# Changing a minibinder against the Priunavirus tail terminator protein

Target, the Priunavirus tail terminator protein: MSNRLAIRKAYEQRIRECLDGTHPTEYFNTVPGALVGKFKTFEEIKQFPYIALNLGTETQDYQPSAQRWKYQPMTVMIFVKDNDDARREEALETLIYDLEKILDSHKKLRYTINRPDGGGDSGTIIDCSITSTGTDEGLLNPFALAEISFTVRYLTDTRLL

Starting minibinder, 63 residues: SEEEVRAIIKALHKAAEYLHKNGILSDPEFLEAVIEIFRLFLFLKREVAAAEDRRSGRHHHHH

This is the structural model for those sequences.
Amino acid sequence: MSNRLAIRKAYEQRIRECLDGTHPTEYFNTVPGALVGKFKTFEEIKQFPYIALNLGTETQDYQPSAQRWKYQPMTVMIFVKDNDDARREEALETLIYDLEKILDSHKKLRYTINRPDGGGDSGTIIDCSITSTGTDEGLLNPFALAEISFTVRYLTDTRLL
Amino acid sequence: SEEEVRAIIKALHKAAEYLHKNGILSDPEFLEAVIEIFRLFLFLKREVAAAEDRRSGRHHHHH
């Protein structure tokens, strides 16, 4: 499993844990764990709200010490459906708040990877920075959509690949 | 151009109204189309914002 896939899965799991209903003083929303995942899973589009994580184009810088800095852009998409304008807006905006809080509170996210030999490794990201948040601005009634873009930095060792 | 991008945004608003009026946007089977419209909308909004920044000089590096 690649580092960036492991990082995406770690964010999925962290979102599921934060929004599982056990933190009602920290987050507005409770979202069933089955509704957090990859947006191409069409079974999940039958129920709302849905939260999808995507990987963007990764870039990297090689260092003299046999290390690579990796810059992995990622997005969190939020999908809400409601015929009521006020409820739909509140649902979207409170989910934006919750997800930005989760991203900002996990700047040292730990992840695990599986090696081809069946062994496991762990890593910790260097940081996580939110770069933009956009919404459909009411365009897609009865849906409301948001995209939170963020960049994850992490390090890999070129000798251990 | 910025003018062309803004015209496409207006066309997207009209298309979204049509799809909503005909019940297409409320059907989960069309969620992929909703996502693609959303992504196009965000792209166009960013292009307009970038064009506005170029006119104001906010993208210029000063030494």

The site on the target comprised strand residues (including M77, F79, G134, F143, L145 and E147), a loop running from D136 to P142, and a helical edge carrying F42 and E43. The binder had two helices joined by a loop, and its starting version could not be placed reliably on the target. Every structure and binding effect here was computed, not measured.

## Round 1: K45L

Given K45L, the variant was expected to bind less well than the starting design. Leucine removed a positive charge from binder helix 2. Neither version had a dependable pose, so contacts could not explain the drop.

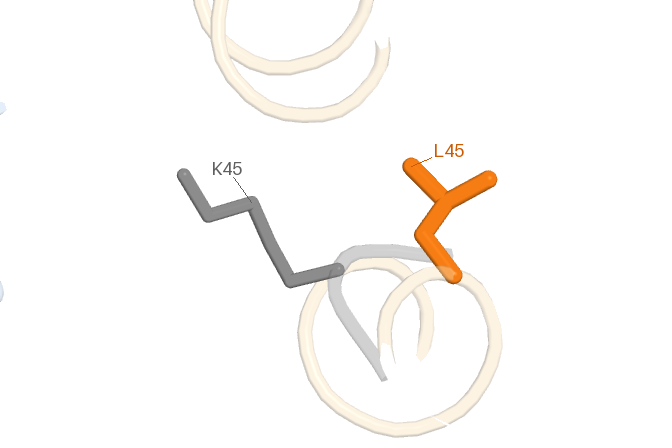
K45L, with the old binder laid onto the new pose, the old side chain gray and the new one orange; target residues, blue in close-ups, are too distant to appear. The close-ups each come from a single predicted structure, whose polar contacts are dashed; the discussion ignores those that don't recur across predictions.

## Round 2: H20R+L25E+R39E

With H20R+L25E+R39E, the prediction was looser binding than the start. These changes altered charges in both binder helices and made a hydrophobic loop residue acidic. The pose stayed uncertain, and none was kept.

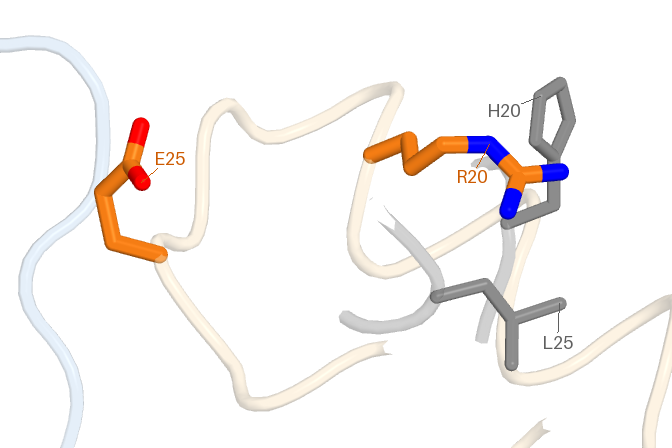
L25E and H20R, with the old binder overlaid on the new pose and no target residue near enough to draw.

## Round 3: A16L+L25F+S26Q

Swapped into the starting design, A16L+L25F+S26Q impaired predicted binding. Larger side chains in binder helix 1 and the loop offered more surface to bury, but no defined interface emerged.

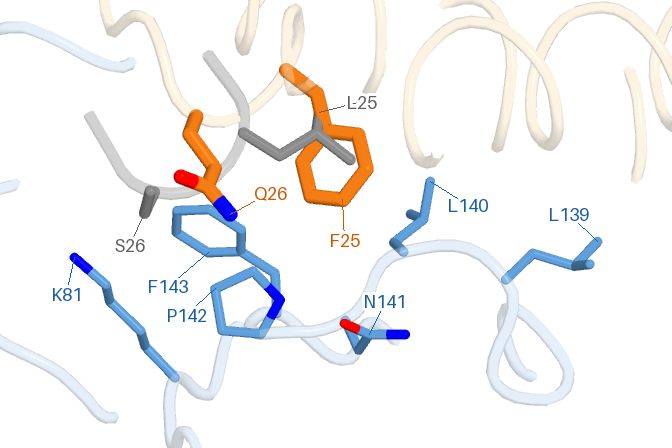
L25F and S26Q, shown with target K81 and L139 through F143.

## Round 4: F41S

The F41S variant was expected to fall short of the start. Binder helix 2 lost an aromatic ring and gained a small polar side chain. Useful hydrophobic surface may have gone with the ring, though neither pose was firm enough to confirm that.

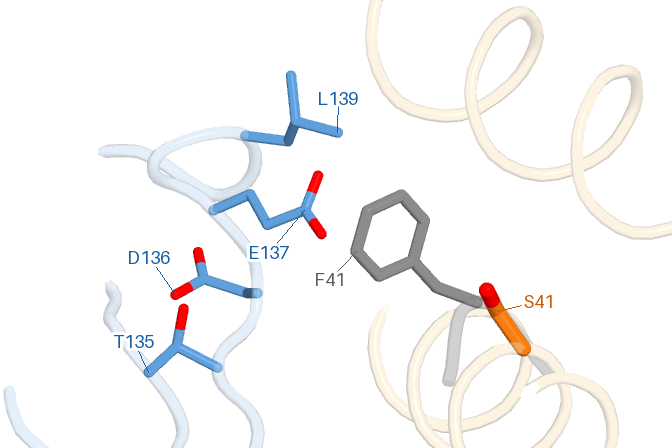
F41S, shown with target T135, D136, E137 and L139.

## Round 5: L42Q

As for L42Q, the computed result was weaker binding than the start. Glutamine suits a helix but is costlier to bury than leucine. That was one possible explanation, with no trustworthy contacts to test it against.

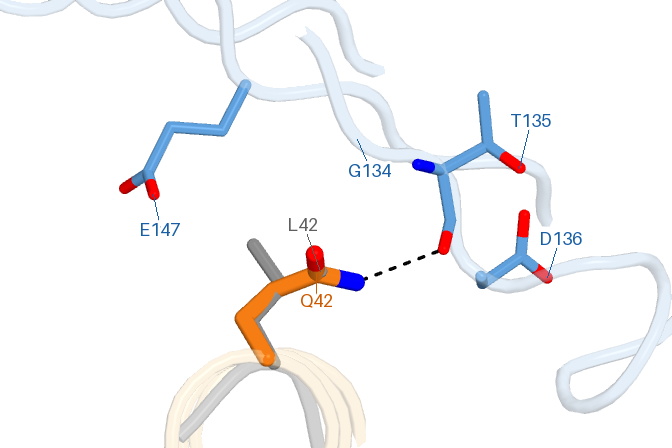
L42Q, shown with target G134, T135, D136 and E147.

## Round 6: L25Q+P28A+R46I

Introducing L25Q+P28A+R46I lowered predicted binding, so the start remained the current lead. The binder loop became more polar, while helix 2 lost a proline and a positive charge. The binder still had no settled position, and the three effects could not be separated.

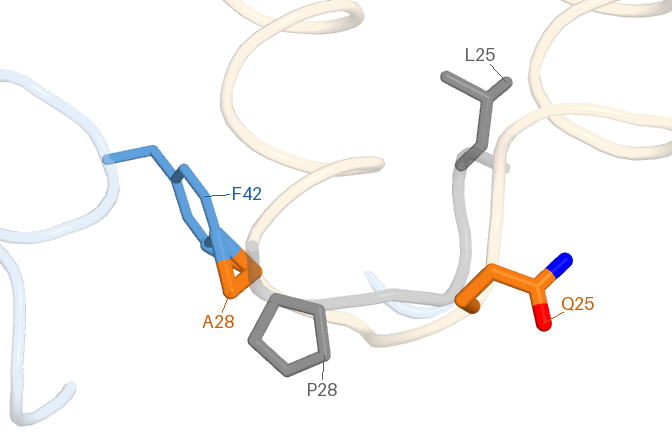
L25Q and P28A near target F42, with the old binder overlaid on the new pose.

## Round 7: H20T+V34Y+L42N

Given H20T+V34Y+L42N, the variant was expected to trail the current lead in binding. Threonine and asparagine are both mediocre helix formers, and tyrosine added considerable bulk at binder position 34. Any of these could have mattered, but the placement remained unresolved.

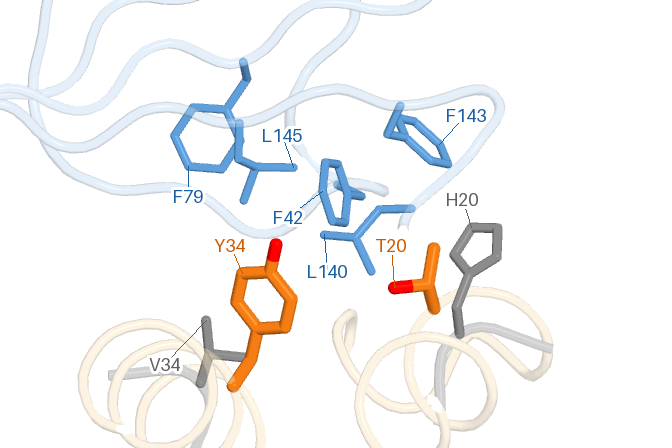
V34Y and H20T with target F42, F79, L140, F143 and L145, the old binder overlaid on the new pose.

## Round 8: L25W+S26P+I37M

For L25W+S26P+I37M, the prediction was looser binding than the current lead. The binder loop gained a large ring and a rigid proline, and helix 2 a flexible methionine, without yielding a reliable pose. Every variant replacing binder L25 had fared worse, though always with other changes alongside.

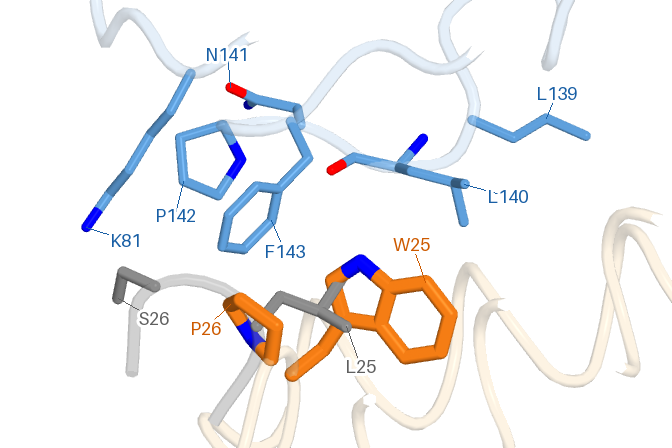
L25W and S26P, shown with target K81 and L139 through F143.

## Round 9: P28A

Swapped in alone, P28A greatly boosted predicted binding, and this variant became the current lead. The binder now had a defined pose, with its H13, I37 and F41 against the target loop, yet A28 itself made no consistent target contact.

The benefit was therefore probably indirect. Proline restricts the backbone and lacks an amide hydrogen, so alanine may have let the start of helix 2 adopt a better-fitting shape. The same change had appeared in round 6, where its companions evidently cancelled the benefit.

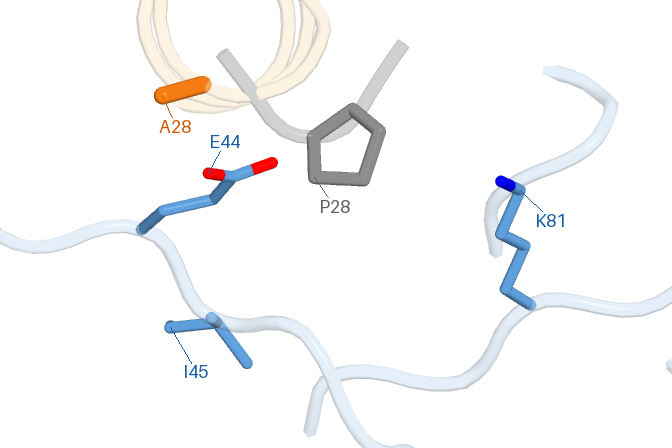
P28A, shown with target E44, I45 and K81.

## Round 10: E17P+I37M+F41M

Given E17P+I37M+F41M, the variant was expected to fall far short of the current lead. Binder E17 had only grazed target N141, while I37 had rested on target L140 and F41 had covered target D136, E137 and L139. Afterwards, the defined pose was gone.

A proline within helix 1 probably disrupted its backbone hydrogen bonds, and the flexible methionines may have fitted the target loop less well than the stiffer side chains they replaced.

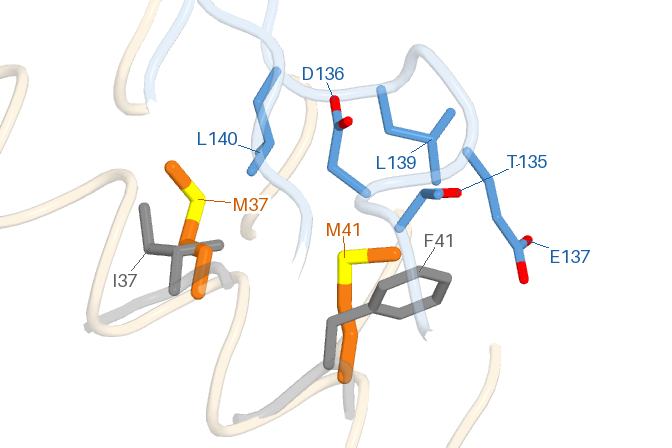
F41M and I37M, shown with target T135, D136, E137, L139 and L140.

## Round 11: H13T+D27N+E32S

With H13T+D27N+E32S, modelled binding was much looser than the current lead's. Binder H13 had hydrogen-bonded to the backbone of target L139 and N141 and lain against L140 and N141. The shorter threonine only brushed target L139 and L140.

Binder N27 gained a hydrogen bond and packing with target E44, but S32 gave up a faint contact with target F42, and binder F30 left target P142. Losing histidine's reach to the loop backbone seemed the likeliest cause, although it was not tested alone.

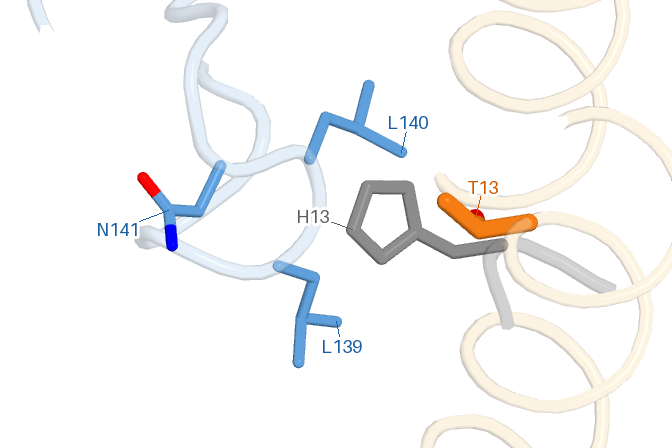
H13T, shown with target L139, L140 and N141.

## Round 12: A15D+V34A+R39H

Added to the current lead, A15D+V34A+R39H improved predicted binding, and all three were carried forward. Binder R39 had merely skimmed target F39 and M77, whereas histidine settled against M77 and hydrogen-bonded to target E147. A compact polar ring plausibly suited this boundary between hydrophobic and acidic surface.

At binder position 34, alanine kept valine's contact with target F143 but lost L140. Binder position 15 stayed off the interface. The histidine offered the clearest explanation, but its share was not isolated.

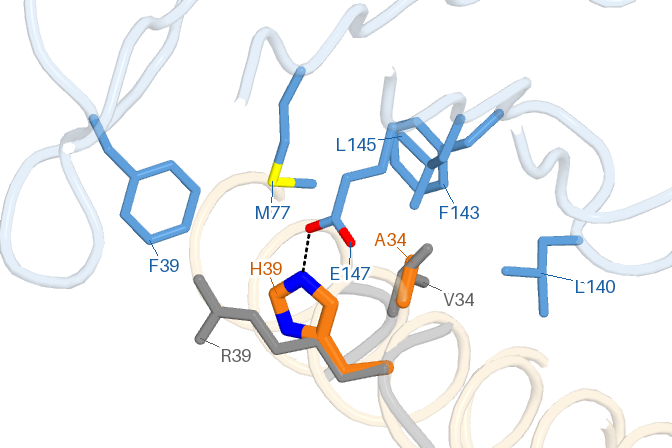
V34A and R39H, shown with target F39, M77, L140, F143, L145 and E147.

## Round 13: K10R+I35V+A49Q

Given K10R+I35V+A49Q, the variant was expected to surpass the current lead in binding, and it took over that role. Binder I35 had contacted target F39 and F79, while the smaller valine met target F42, M77 and F79. Nearby, binder L31 exchanged target F48 for F42 and F79. Trimming one carbon may have let helix 2 sit better in this aromatic patch.

Binder R10 lay against target L139 as lysine had, and position 49 made no lasting contact, though either could have contributed. The gain came despite binder H13 losing its hydrogen bond to target L139 and binder L42 losing contact with target E147.

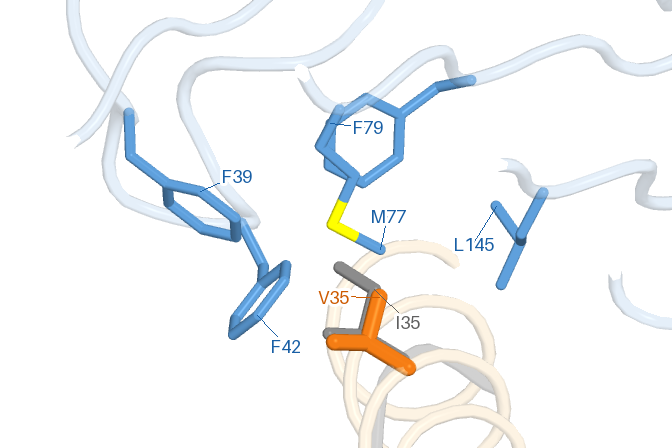
I35V, shown with target F39, F42, M77, F79 and L145.

## Round 14: R6K+A11G+H63N

With R6K+A11G+H63N, predicted binding was about the same, and the current lead stayed. Binder K6 preserved arginine's salt bridge to target E137 and added contact with target L139, suggesting that either positive residue could serve. Binder positions 11 and 63 did not engage the target before or after.

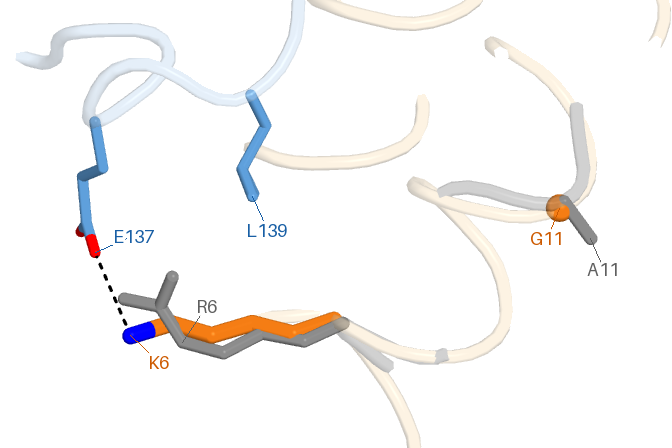
R6K and A11G, shown with target E137 and L139.

## Round 15: E2K+R6K+E32Q

Swapped into the current lead, E2K+R6K+E32Q left computed binding essentially unaltered and was not kept. E2K removed a negative charge near target E137, binder K6 retained the salt bridge to E137 and touched target L139, and binder Q32 leaned on target F42 as glutamate had.

Binder H13 and K45 gained hydrogen bonds to the backbone of target L139 and T135 respectively, and binder L42 regained target E147. The contacts did not explain why these apparent improvements brought no advantage.

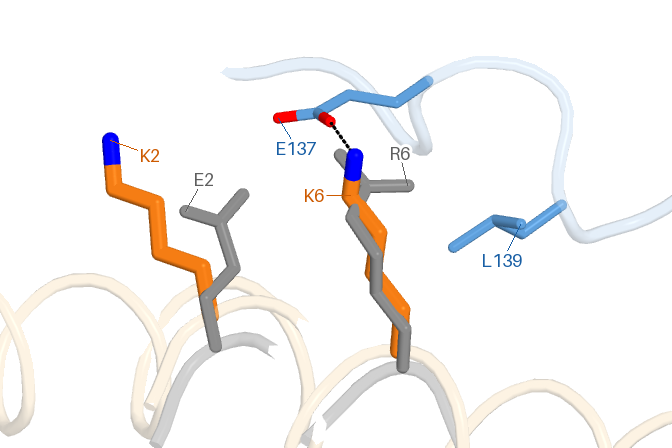
R6K and E2K, shown with target E137 and L139.

## Round 16: R6E+A34K+K45M

Given R6E+A34K+K45M, binding was expected to be far weaker than the current lead's. Binder R6 and K45 had both formed salt bridges with target E137. Now M45 made no stable contact, and E6 set a like charge beside that acid.

Binder K34 still touched target F143 and hydrogen-bonded to the backbone of target L140 and N141. However, binder F30 lost target P142 and F143, and binder F38 lost target G134. Both the lost charge pairing and crowding by the long lysine were plausible causes.

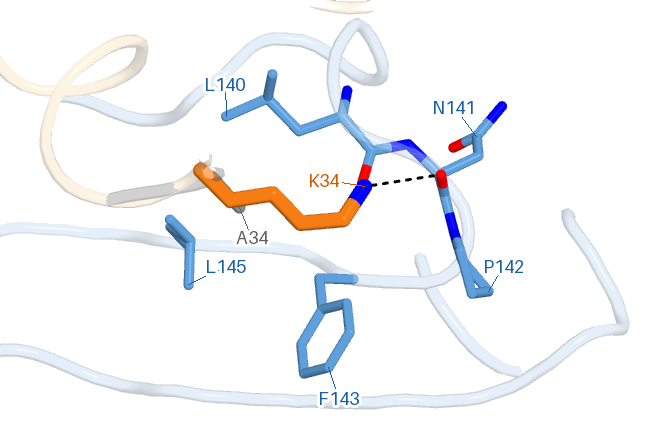
A34K, shown with target L140, N141, P142, F143 and L145.

## Round 17: H63N

As for H63N, the variant was predicted to bind much like the current lead and was not adopted. This residue ended the binder's histidine tail, where neither side chain held on to the target.

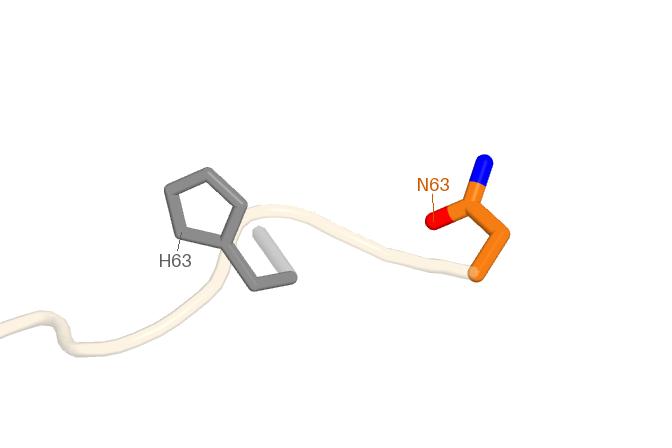
H63N, with the old binder overlaid on the new pose and no target residue within drawing range.

## Round 18: A34G+F38Q+K45E

Introducing A34G+F38Q+K45E severely impaired predicted binding, and the binder could no longer be placed reliably. Binder F38 had spread across target M77, G134 to D136 and L145 to E147, a broad surface that glutamine probably could not cover as a flat ring did.

A34G removed the methyl group that had touched target F143 and likely loosened helix 2. K45E turned a salt-bridge partner of target E137 into another acid. Each could have contributed.

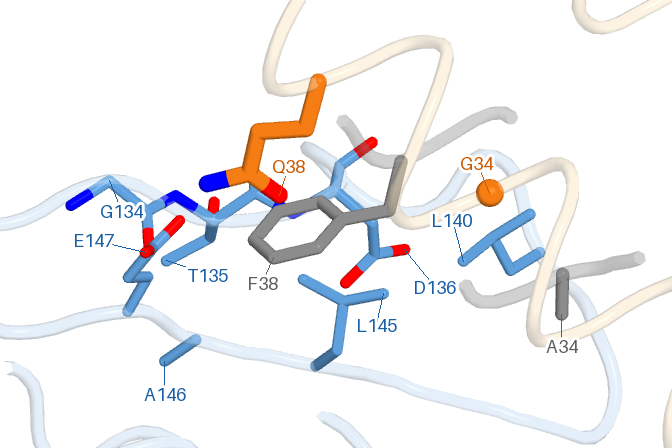
F38Q and A34G, shown with target G134 to D136, L140 and L145 to E147.

## Round 19: R10K+L31R+L42M

Given R10K+L31R+L42M, the variant was expected to bind less well than the current lead. Binder L31 had nestled among target F42, I45, F79 and F143. Arginine kept the aromatic contacts, added target F48 and hydrogen-bonded to the backbone of target F42 and I45, but burying its charge may have cost more than those bonds returned.

Binder K10 and M42 preserved the contacts with target L139 and G134 respectively. Elsewhere, binder V35 and K45 gained contacts, while binder H13, A28 and F38 each lost some packing.

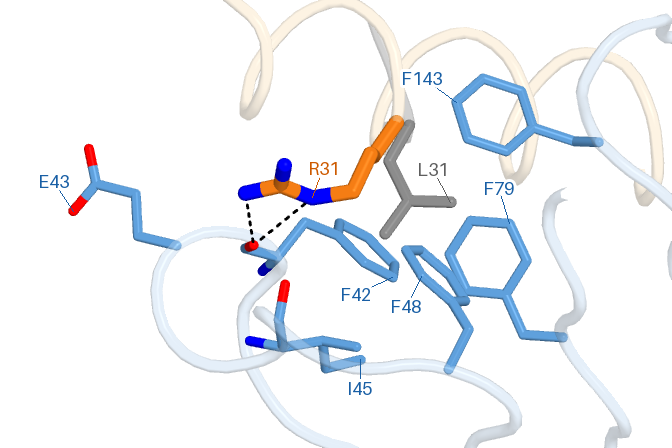
L31R, shown with target F42, E43, I45, F48, F79 and F143.

## The resulting design

The best design came from round 13. It carried K10R+A15D+P28A+V34A+I35V+R39H+A49Q and was predicted to bind far better than the start, with a confidently modelled interface.

Final sequence: SEEEVRAIIRALHKDAEYLHKNGILSDAEFLEAAVEIFHLFLFLKREVQAAEDRRSGRHHHHH

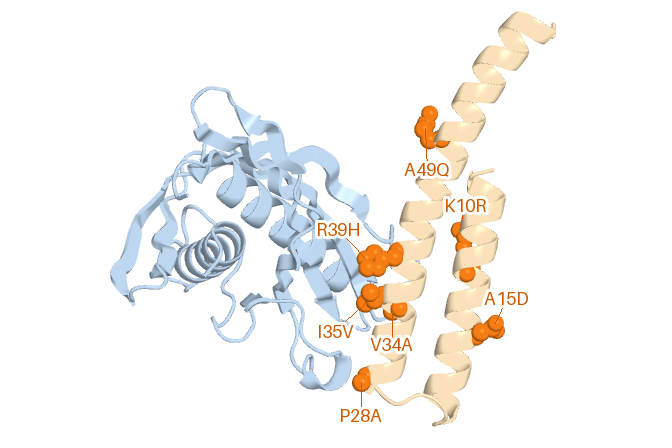
The whole final complex, with the target pale blue, the binder pale orange and side chains that differ from the start as orange spheres.

## What this target wanted from a binder

The predictions favored a largely hydrophobic face on binder helix 2. L31 and V35 filled the patch around target F42 and F79, a small A34 met target F143, and aromatic F38 covered the target strands. At the edge, binder H39 combined packing on target M77 with a hydrogen bond to E147. Alanine in place of proline at binder position 28 was the only gain traced to a single change, and in the final design it touched target F42 and E43.

Along the target loop, the predictions favored binder H13 for backbone hydrogen bonding, with hydrophobic I9, F30, I37 and F41 around target L139 to P142. They also favored positive side chains at binder positions 6 and 45, facing target E137.

They disfavored acids at those two positions, long charged residues at binder positions 31 and 34, polar replacements for binder F38, F41 or L42, and proline within helix 1. Apart from F41S and L42Q, those warnings came from combined changes and remained inferences.